# Fitting a nanobody to the strands and loops of a VOC domain

The site considered here, on a bacterial VOC domain-containing protein, posed a problem of mixed chemistry. Its aromatic and aliphatic side chains lay among arginines, serines and loop backbone, and a binder covering such a surface must compensate any polar group that it strips of water. The effects on binding described below, like the structures behind them, were predicted rather than measured.

Target sequence: MESSGDIESLSAITLATHDMARAVRFYRALGFRIVHGGENEAFTSFALGSSFLNLTGETHAPIGFWGRVIIYVSDVDAFYRRAKAHGIEPQFEPRDAPWNERYFHLTDPDGHELSFARPL

Starting nanobody: EVQLVESGGGLVQPGGSLRLSCAASRFYLEAYTMYWVRQAPGKGLEWVSEINPNGGSKKYPDSVKGRFTISRDNAKNTLYLQMNSLRPEDTAVYYCAAKGSFFTEDNHLKEVEYRGQGTLVTVSS

Predicted complex (target, then binder):
Amino acid sequence: MESSGDIESLSAITLATHDMARAVRFYRALGFRIVHGGENEAFTSFALGSSFLNLTGETHAPIGFWGRVIIYVSDVDAFYRRAKAHGIEPQFEPRDAPWNERYFHLTDPDGHELSFARPL
Amino acid sequence: EVQLVESGGGLVQPGGSLRLSCAASRFYLEAYTMYWVRQAPGKGLEWVSEINPNGGSKKYPDSVKGRFTISRDNAKNTLYLQMNSLRPEDTAVYYCAAKGSFFTEDNHLKEVEYRGQGTLVTVSS
């Protein structure tokens, strides 16, 4: 039987940054773990369970809204408090959505939109 | 280049203790499952301990359970093995190791295994 070429999963998202050191510090402050790269590299990869969030250096990308990356965390309120403790200002406090999730939003240093969420 | 460098080995009497360290350079070990293996003279590699990225899961074979403790300090990019109640059969070269995967800049998923050069532990009276 031949392979059908089915879609299996989202493996990674790569985001552009004009300041790798600042971006890496932001994500590490939130608890993201580096598997490759770092503040002084052109490319950084963070583990997200079986997937990855990557950063690639770009010098020409002012960011308009293009979408939102939704990331599940084990405890949304604890994650929010960690962000606040590191001087990161979320867009609003955690809230319960009509689609049965608890969530809040952040904007990263390059203008990328993030949602940190967990099913209720 | 990525390097894992073990230290803390030496000669110790039976019943003694040693603490091994493994310093990582040119990568962050915080996202890797880390482990220790050892090779006694004339023997194959033996798994000794394993610790997940956040330190919440630590595993040991029966041969060292209760005597050895693995730990990590992600802020110092360092892995440790505390070895207590050492026995002559613990004599070996001890290696730290990391296994994981990541994307490269050219969008290739790369699987990696890193292993250090080892540190010799000799337990003898």

Numbering runs sequentially along each chain, not by an antibody scheme. Each step mutated the working design, the best nanobody so far, and was compared with it.

## CDR1 and the middle of CDR3

The first mutation, A to D at position 31 in CDR1, was predicted to weaken binding. Neither this variant nor the starting nanobody could be placed reliably on the target, so no contact explained the result.

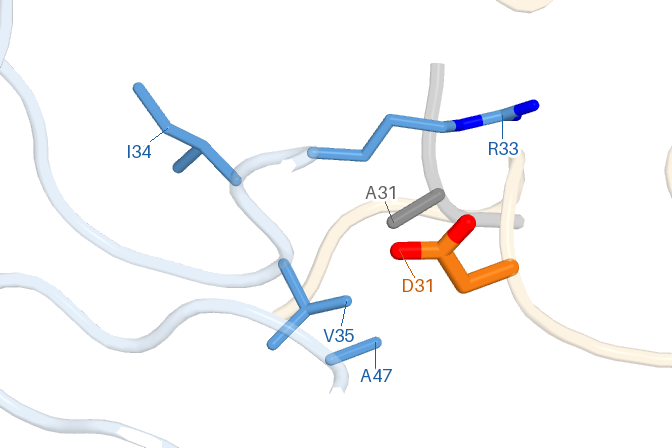
A to D at position 31, with the old side chain gray, the new one orange and target R33, I34 and V35 blue. Dashes in these pictures mark polar contacts in a single prediction; the text follows the consensus of the predictions, so the two can differ.

In CDR3, F to L at position 102 with T to W at position 104 also gave weaker predicted binding. The placement remained uncertain, and the starting sequence was retained.

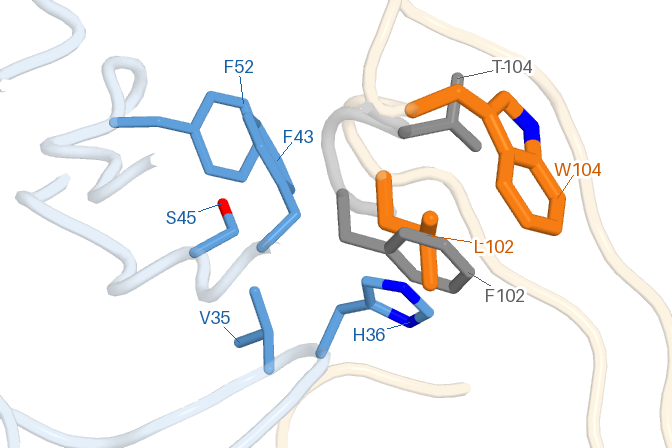
F to L at position 102 and T to W at position 104, near target H36, F43 and F52.

The modelled interface improved with T to D at position 104 and E to Q at position 105, and both were kept. A credible pose emerged, with Q105 resting against target F43 and D104 grazing it. A neutral amide may suit that ring better than a carboxylate, although neither mutation was tested alone.

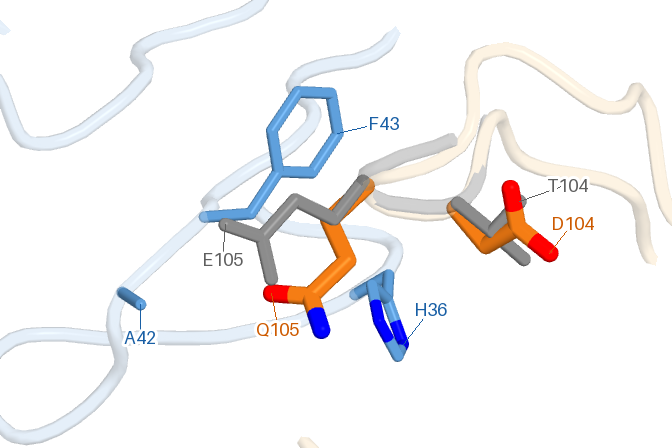
T to D at position 104 and E to Q at position 105, near target H36 and F43.

A to G at position 31 was predicted to strengthen binding and joined the working design. Alanine had lain against target R33 and V35, whereas glycine only brushed these and I34. Since contact decreased, the benefit may have come from backbone freedom or from room to approach the target loop.

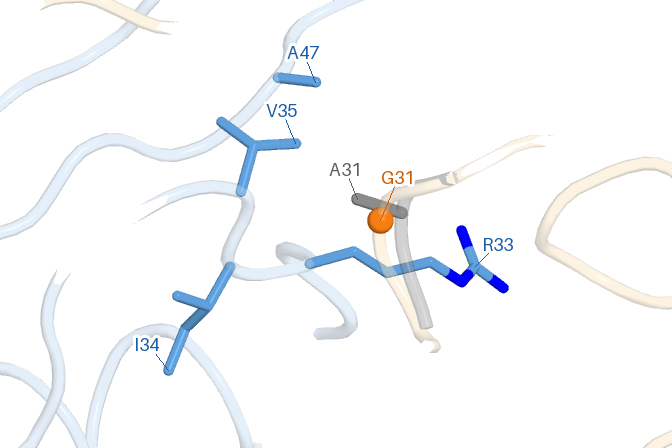
A to G at position 31, beside target R33, I34 and V35.

## CDR3 and the target's strands

Predicted binding was far weaker after F to I at position 102 and F to V at position 103. Binder F102 had covered target V35 and H36, and F103 had met target A12, F43 and F52. The rejected variant had no dependable pose, perhaps because two smaller, β-branched residues could not fill that space.

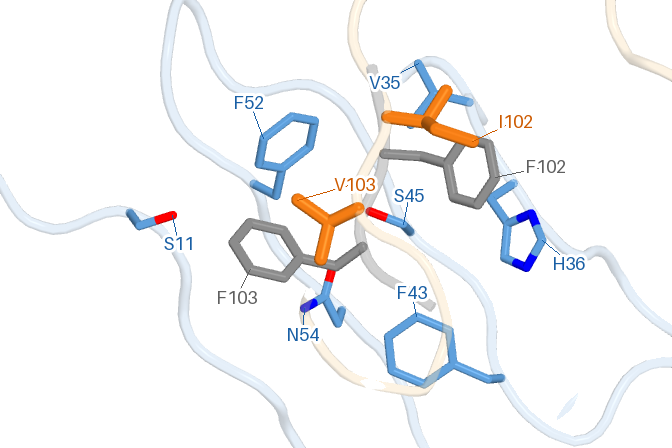
F to I at position 102 and F to V at position 103, near target V35, H36 and F52.

F to M at position 103, together with L to V at position 109, was predicted to boost binding, and both were carried forward. M103 kept target A12 and F52 but gave up F43, while V109 leaned on target F52 as leucine had. Flexible methionine may have fitted the strand surface more easily, though its share of the gain was not isolated.

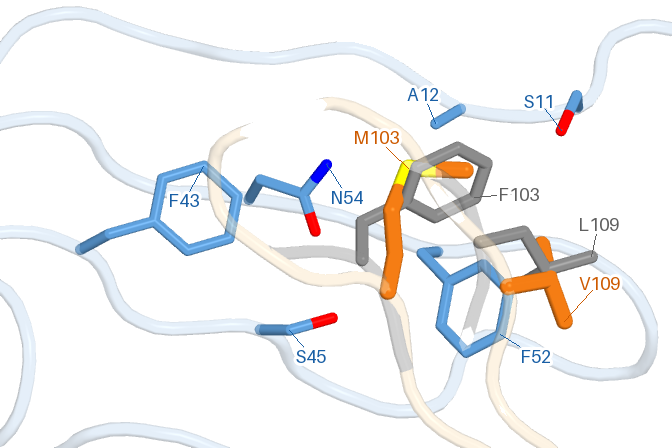
F to M at position 103 and L to V at position 109, near target A12 and F52.

The next step, M to Q at position 103 with D to V at position 104, was predicted to diminish binding sharply and was discarded. M103's contacts with target A12 and F52, and D104's light touch on target H36 and F43, gave way to an uncertain placement. Putting a polar amide on a nonpolar patch was one plausible cost.

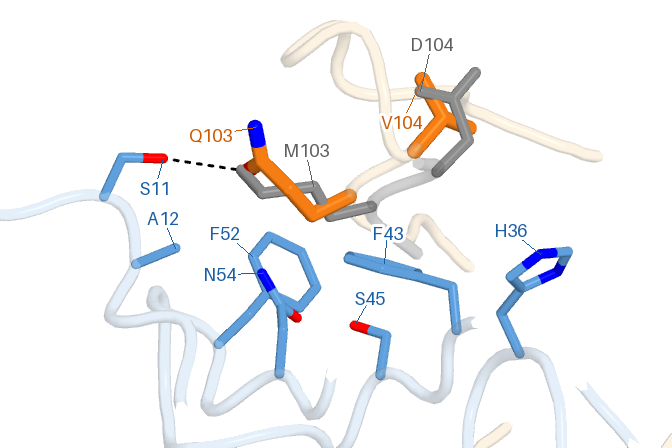
M to Q at position 103 and D to V at position 104, near target A12, H36 and F52.

Predicted binding was stronger with N to D at position 54 in CDR2, S to R at position 101 and F to I at position 102. All three entered the working design. Whereas serine had only skimmed target V35 and F52, the longer R101 lay against F52 and hydrogen-bonded to the backbone of target S50. I102 preserved the contacts with target V35 and H36, and D54, like asparagine, scarcely reached target R33.

Elsewhere, binder G31 gained a backbone-to-backbone hydrogen bond with target I34, while binder Y28 and D104 settled against target G38 and H36, respectively. This suggested a closer overall fit, attributable to no single mutation.

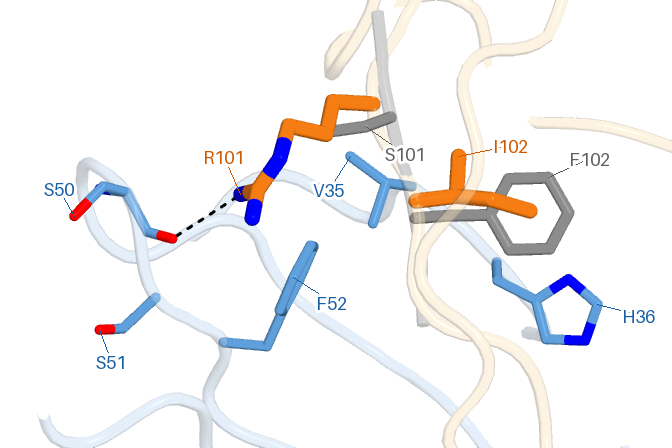
S to R at position 101 and F to I at position 102, near target V35, S50 and F52.

## The target's loops and the adjoining nonpolar patch

E to D at position 30 in CDR1, with I to L at position 102, left predicted binding about the same and was not adopted. D30 kept the salt bridge to target R28 and contact with R33, but touched target I34 without hydrogen-bonding to its backbone. L102 held target V35 and lost H36, while binder D54 gained a salt bridge to target R33. These changes may have offset one another.

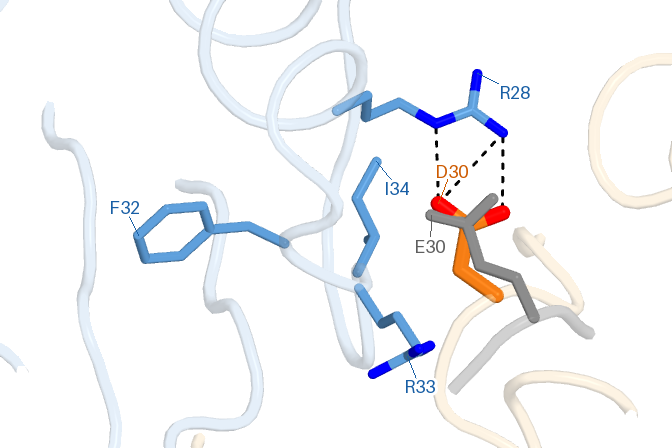
E to D at position 30, beside target R28, R33 and I34.

The modelled interface deteriorated greatly with M to A at position 103 and D to T at position 104. Threonine still met target H36, but alanine reached only target F52, losing A12. This pointed to a need for length at position 103, though the lost charge at 104 could also have mattered.

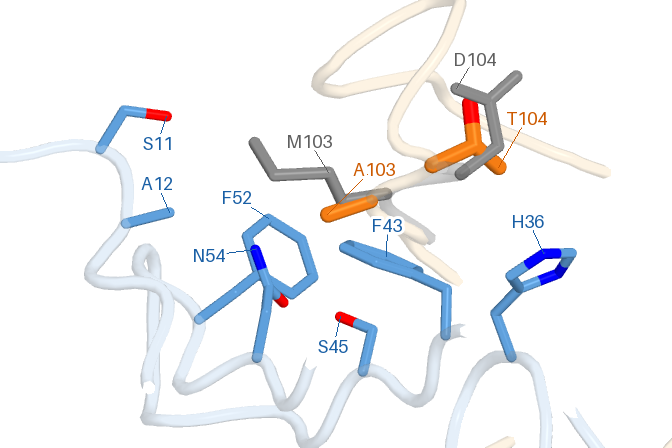
M to A at position 103 and D to T at position 104, near target A12, H36 and F52.

Combining E to Q at position 30 with G to F at position 31 was predicted to weaken binding severely, and no reliable pose remained. Glutamine lacked the charge for E30's salt bridge to target R28, and a phenyl ring may have crowded the place where binder G31 had bonded to target I34.

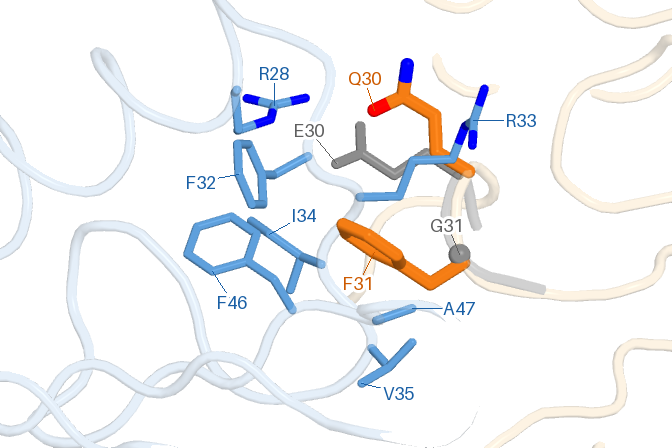
E to Q at position 30 and G to F at position 31, overlaid on the earlier pose near target R28 and I34.

Much weaker predicted binding followed Y to V at position 32, D to E at position 54 and R to Q at position 101. Y32 had lain against target V35 and hydrogen-bonded to its backbone, whereas valine made no lasting contact. Q101 lost the bond to target S50 and only grazed V35 and F52. Binder G31 lost its bond to target I34, and binder Y28 shifted from target R28 and G38 to H36 and G37. A new salt bridge from E54 to target R33 apparently could not compensate.

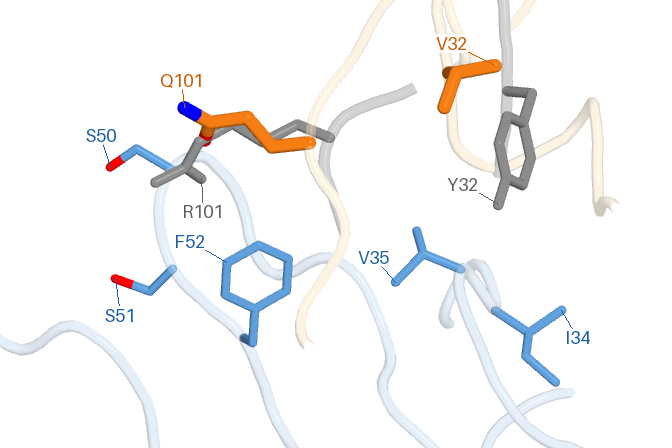
Y to V at position 32 and R to Q at position 101, near target V35, S50 and F52.

G to K at position 31, P to L at position 53 in CDR2 and R to S at position 101 were together predicted to diminish binding greatly. The variant could not be placed with confidence. Proline had hardly touched target R33, so disturbing the bonds from G31 and R101 to the target backbone seemed the likelier cause.

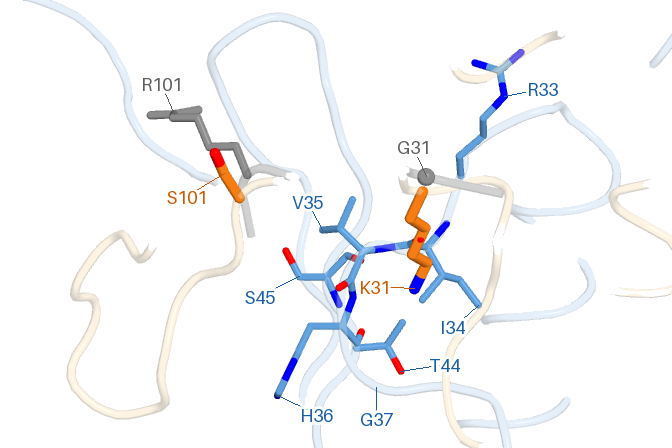
G to K at position 31 and R to S at position 101, overlaid on the earlier pose near target I34 and V35.

With E to F at position 30 and Y to V at position 32, predicted binding was again far weaker, and the pose was uncertain. Neither nonpolar side chain could supply a salt bridge to target R28 or hydrogen bonds to the backbone of I34 and V35, which probably loosened CDR1.

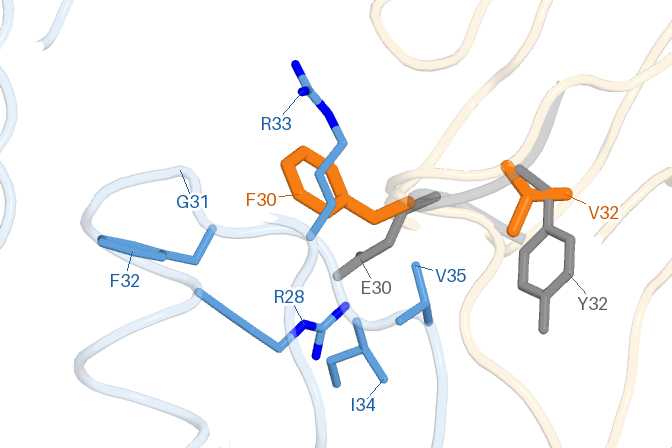
E to F at position 30 and Y to V at position 32, overlaid on the earlier pose near target R28 and V35.

## The nonpolar center and the rim

Restoring the original rings, I to F at position 102 and M to F at position 103, made the modelled interface deteriorate markedly. Both positions kept their partners, F103 added target N54, and binder P53 met target R33, while binder D104 lost target H36. The contacts did not readily explain so large a decline, although the rigid rings may have strained the fit.

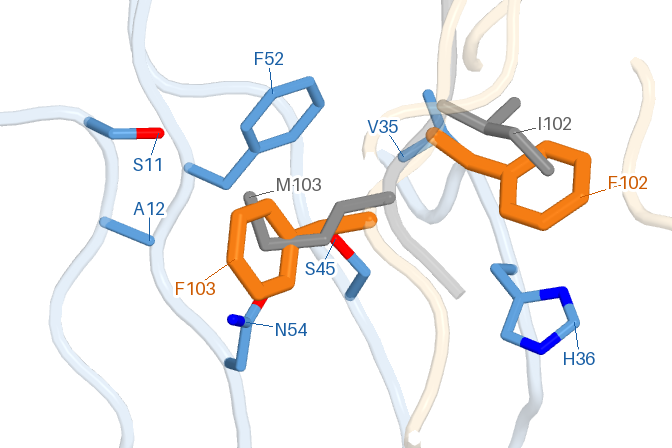
I to F at position 102 and M to F at position 103, near target H36, F52 and N54.

Y to E at position 28, P to E at position 53 and D to E at position 104 were predicted to weaken binding greatly. Y28 had spanned target R28, I34 and G38, with P53 close to target R33 and D104 against target H36. No trustworthy pose remained to distinguish the loss of aromatic surface from the effects of added charge or altered loop shape.

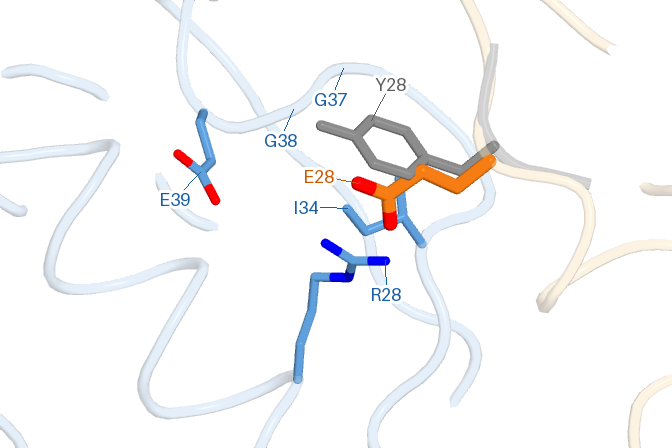
Y to E at position 28, overlaid on the earlier pose near target R28, I34 and G38.

Alone, E to D at position 30 left predicted binding essentially unchanged, and the working design kept glutamate. The shorter acid again preserved the salt bridge to target R28 and traded the hydrogen bond with I34 for simple contact. Binder Y28 gained a hydrogen bond to the backbone of target E39. Charge therefore seemed to matter more than length at position 30.

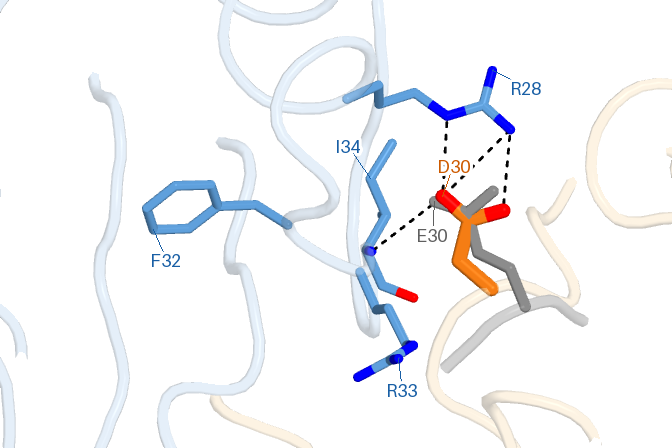
E to D at position 30, near target R28, F32, R33 and I34.

## The interface as a whole

The best design overall carried G31, D54, R101, I102, M103, D104, Q105 and V109. Its predicted binding was far stronger than that of the starting nanobody, although its interface was modelled with only moderate confidence.

Final nanobody: EVQLVESGGGLVQPGGSLRLSCAASRFYLEGYTMYWVRQAPGKGLEWVSEINPDGGSKKYPDSVKGRFTISRDNAKNTLYLQMNSLRPEDTAVYYCAAKGRIMDQDNHVKEVEYRGQGTLVTVSS

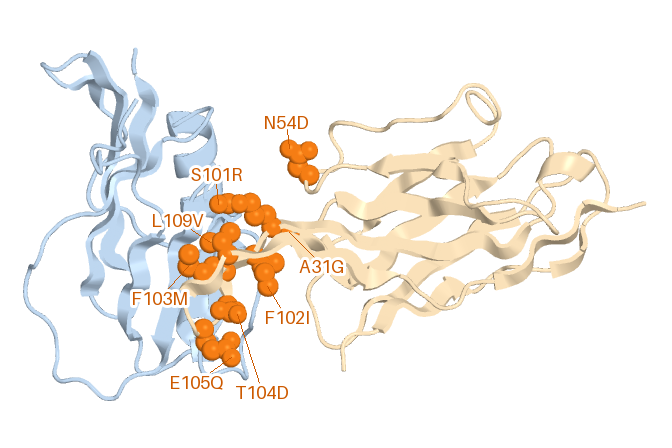
The final complex, with the target pale blue, the binder pale orange and side chains that differ from the start as orange spheres.

In CDR1, the predictions favored close pairing with the target loop around I34 and V35. This involved an acid of either length at position 30 for target R28, glycine at 31 for backbone contact, and tyrosines at 28 and 32. In CDR3, they favored arginine at 101 reaching target S50, isoleucine or leucine at 102 against target V35, and methionine at 103 across target A12 and F52. Binder D104 and Q105 lay against target H36 and F43, respectively, with Q105 also hydrogen-bonding to H36, and V109 added nonpolar contact with target F52.

The predictions disfavored side chains at position 31, removal of the acid at 30 or of either tyrosine, shorter residues at 101, small or polar residues at 103, and a return to paired phenylalanines at 102 and 103. Most of these preferences came from combined mutations, so they were less certain than the preference for glycine at 31, which was tested alone.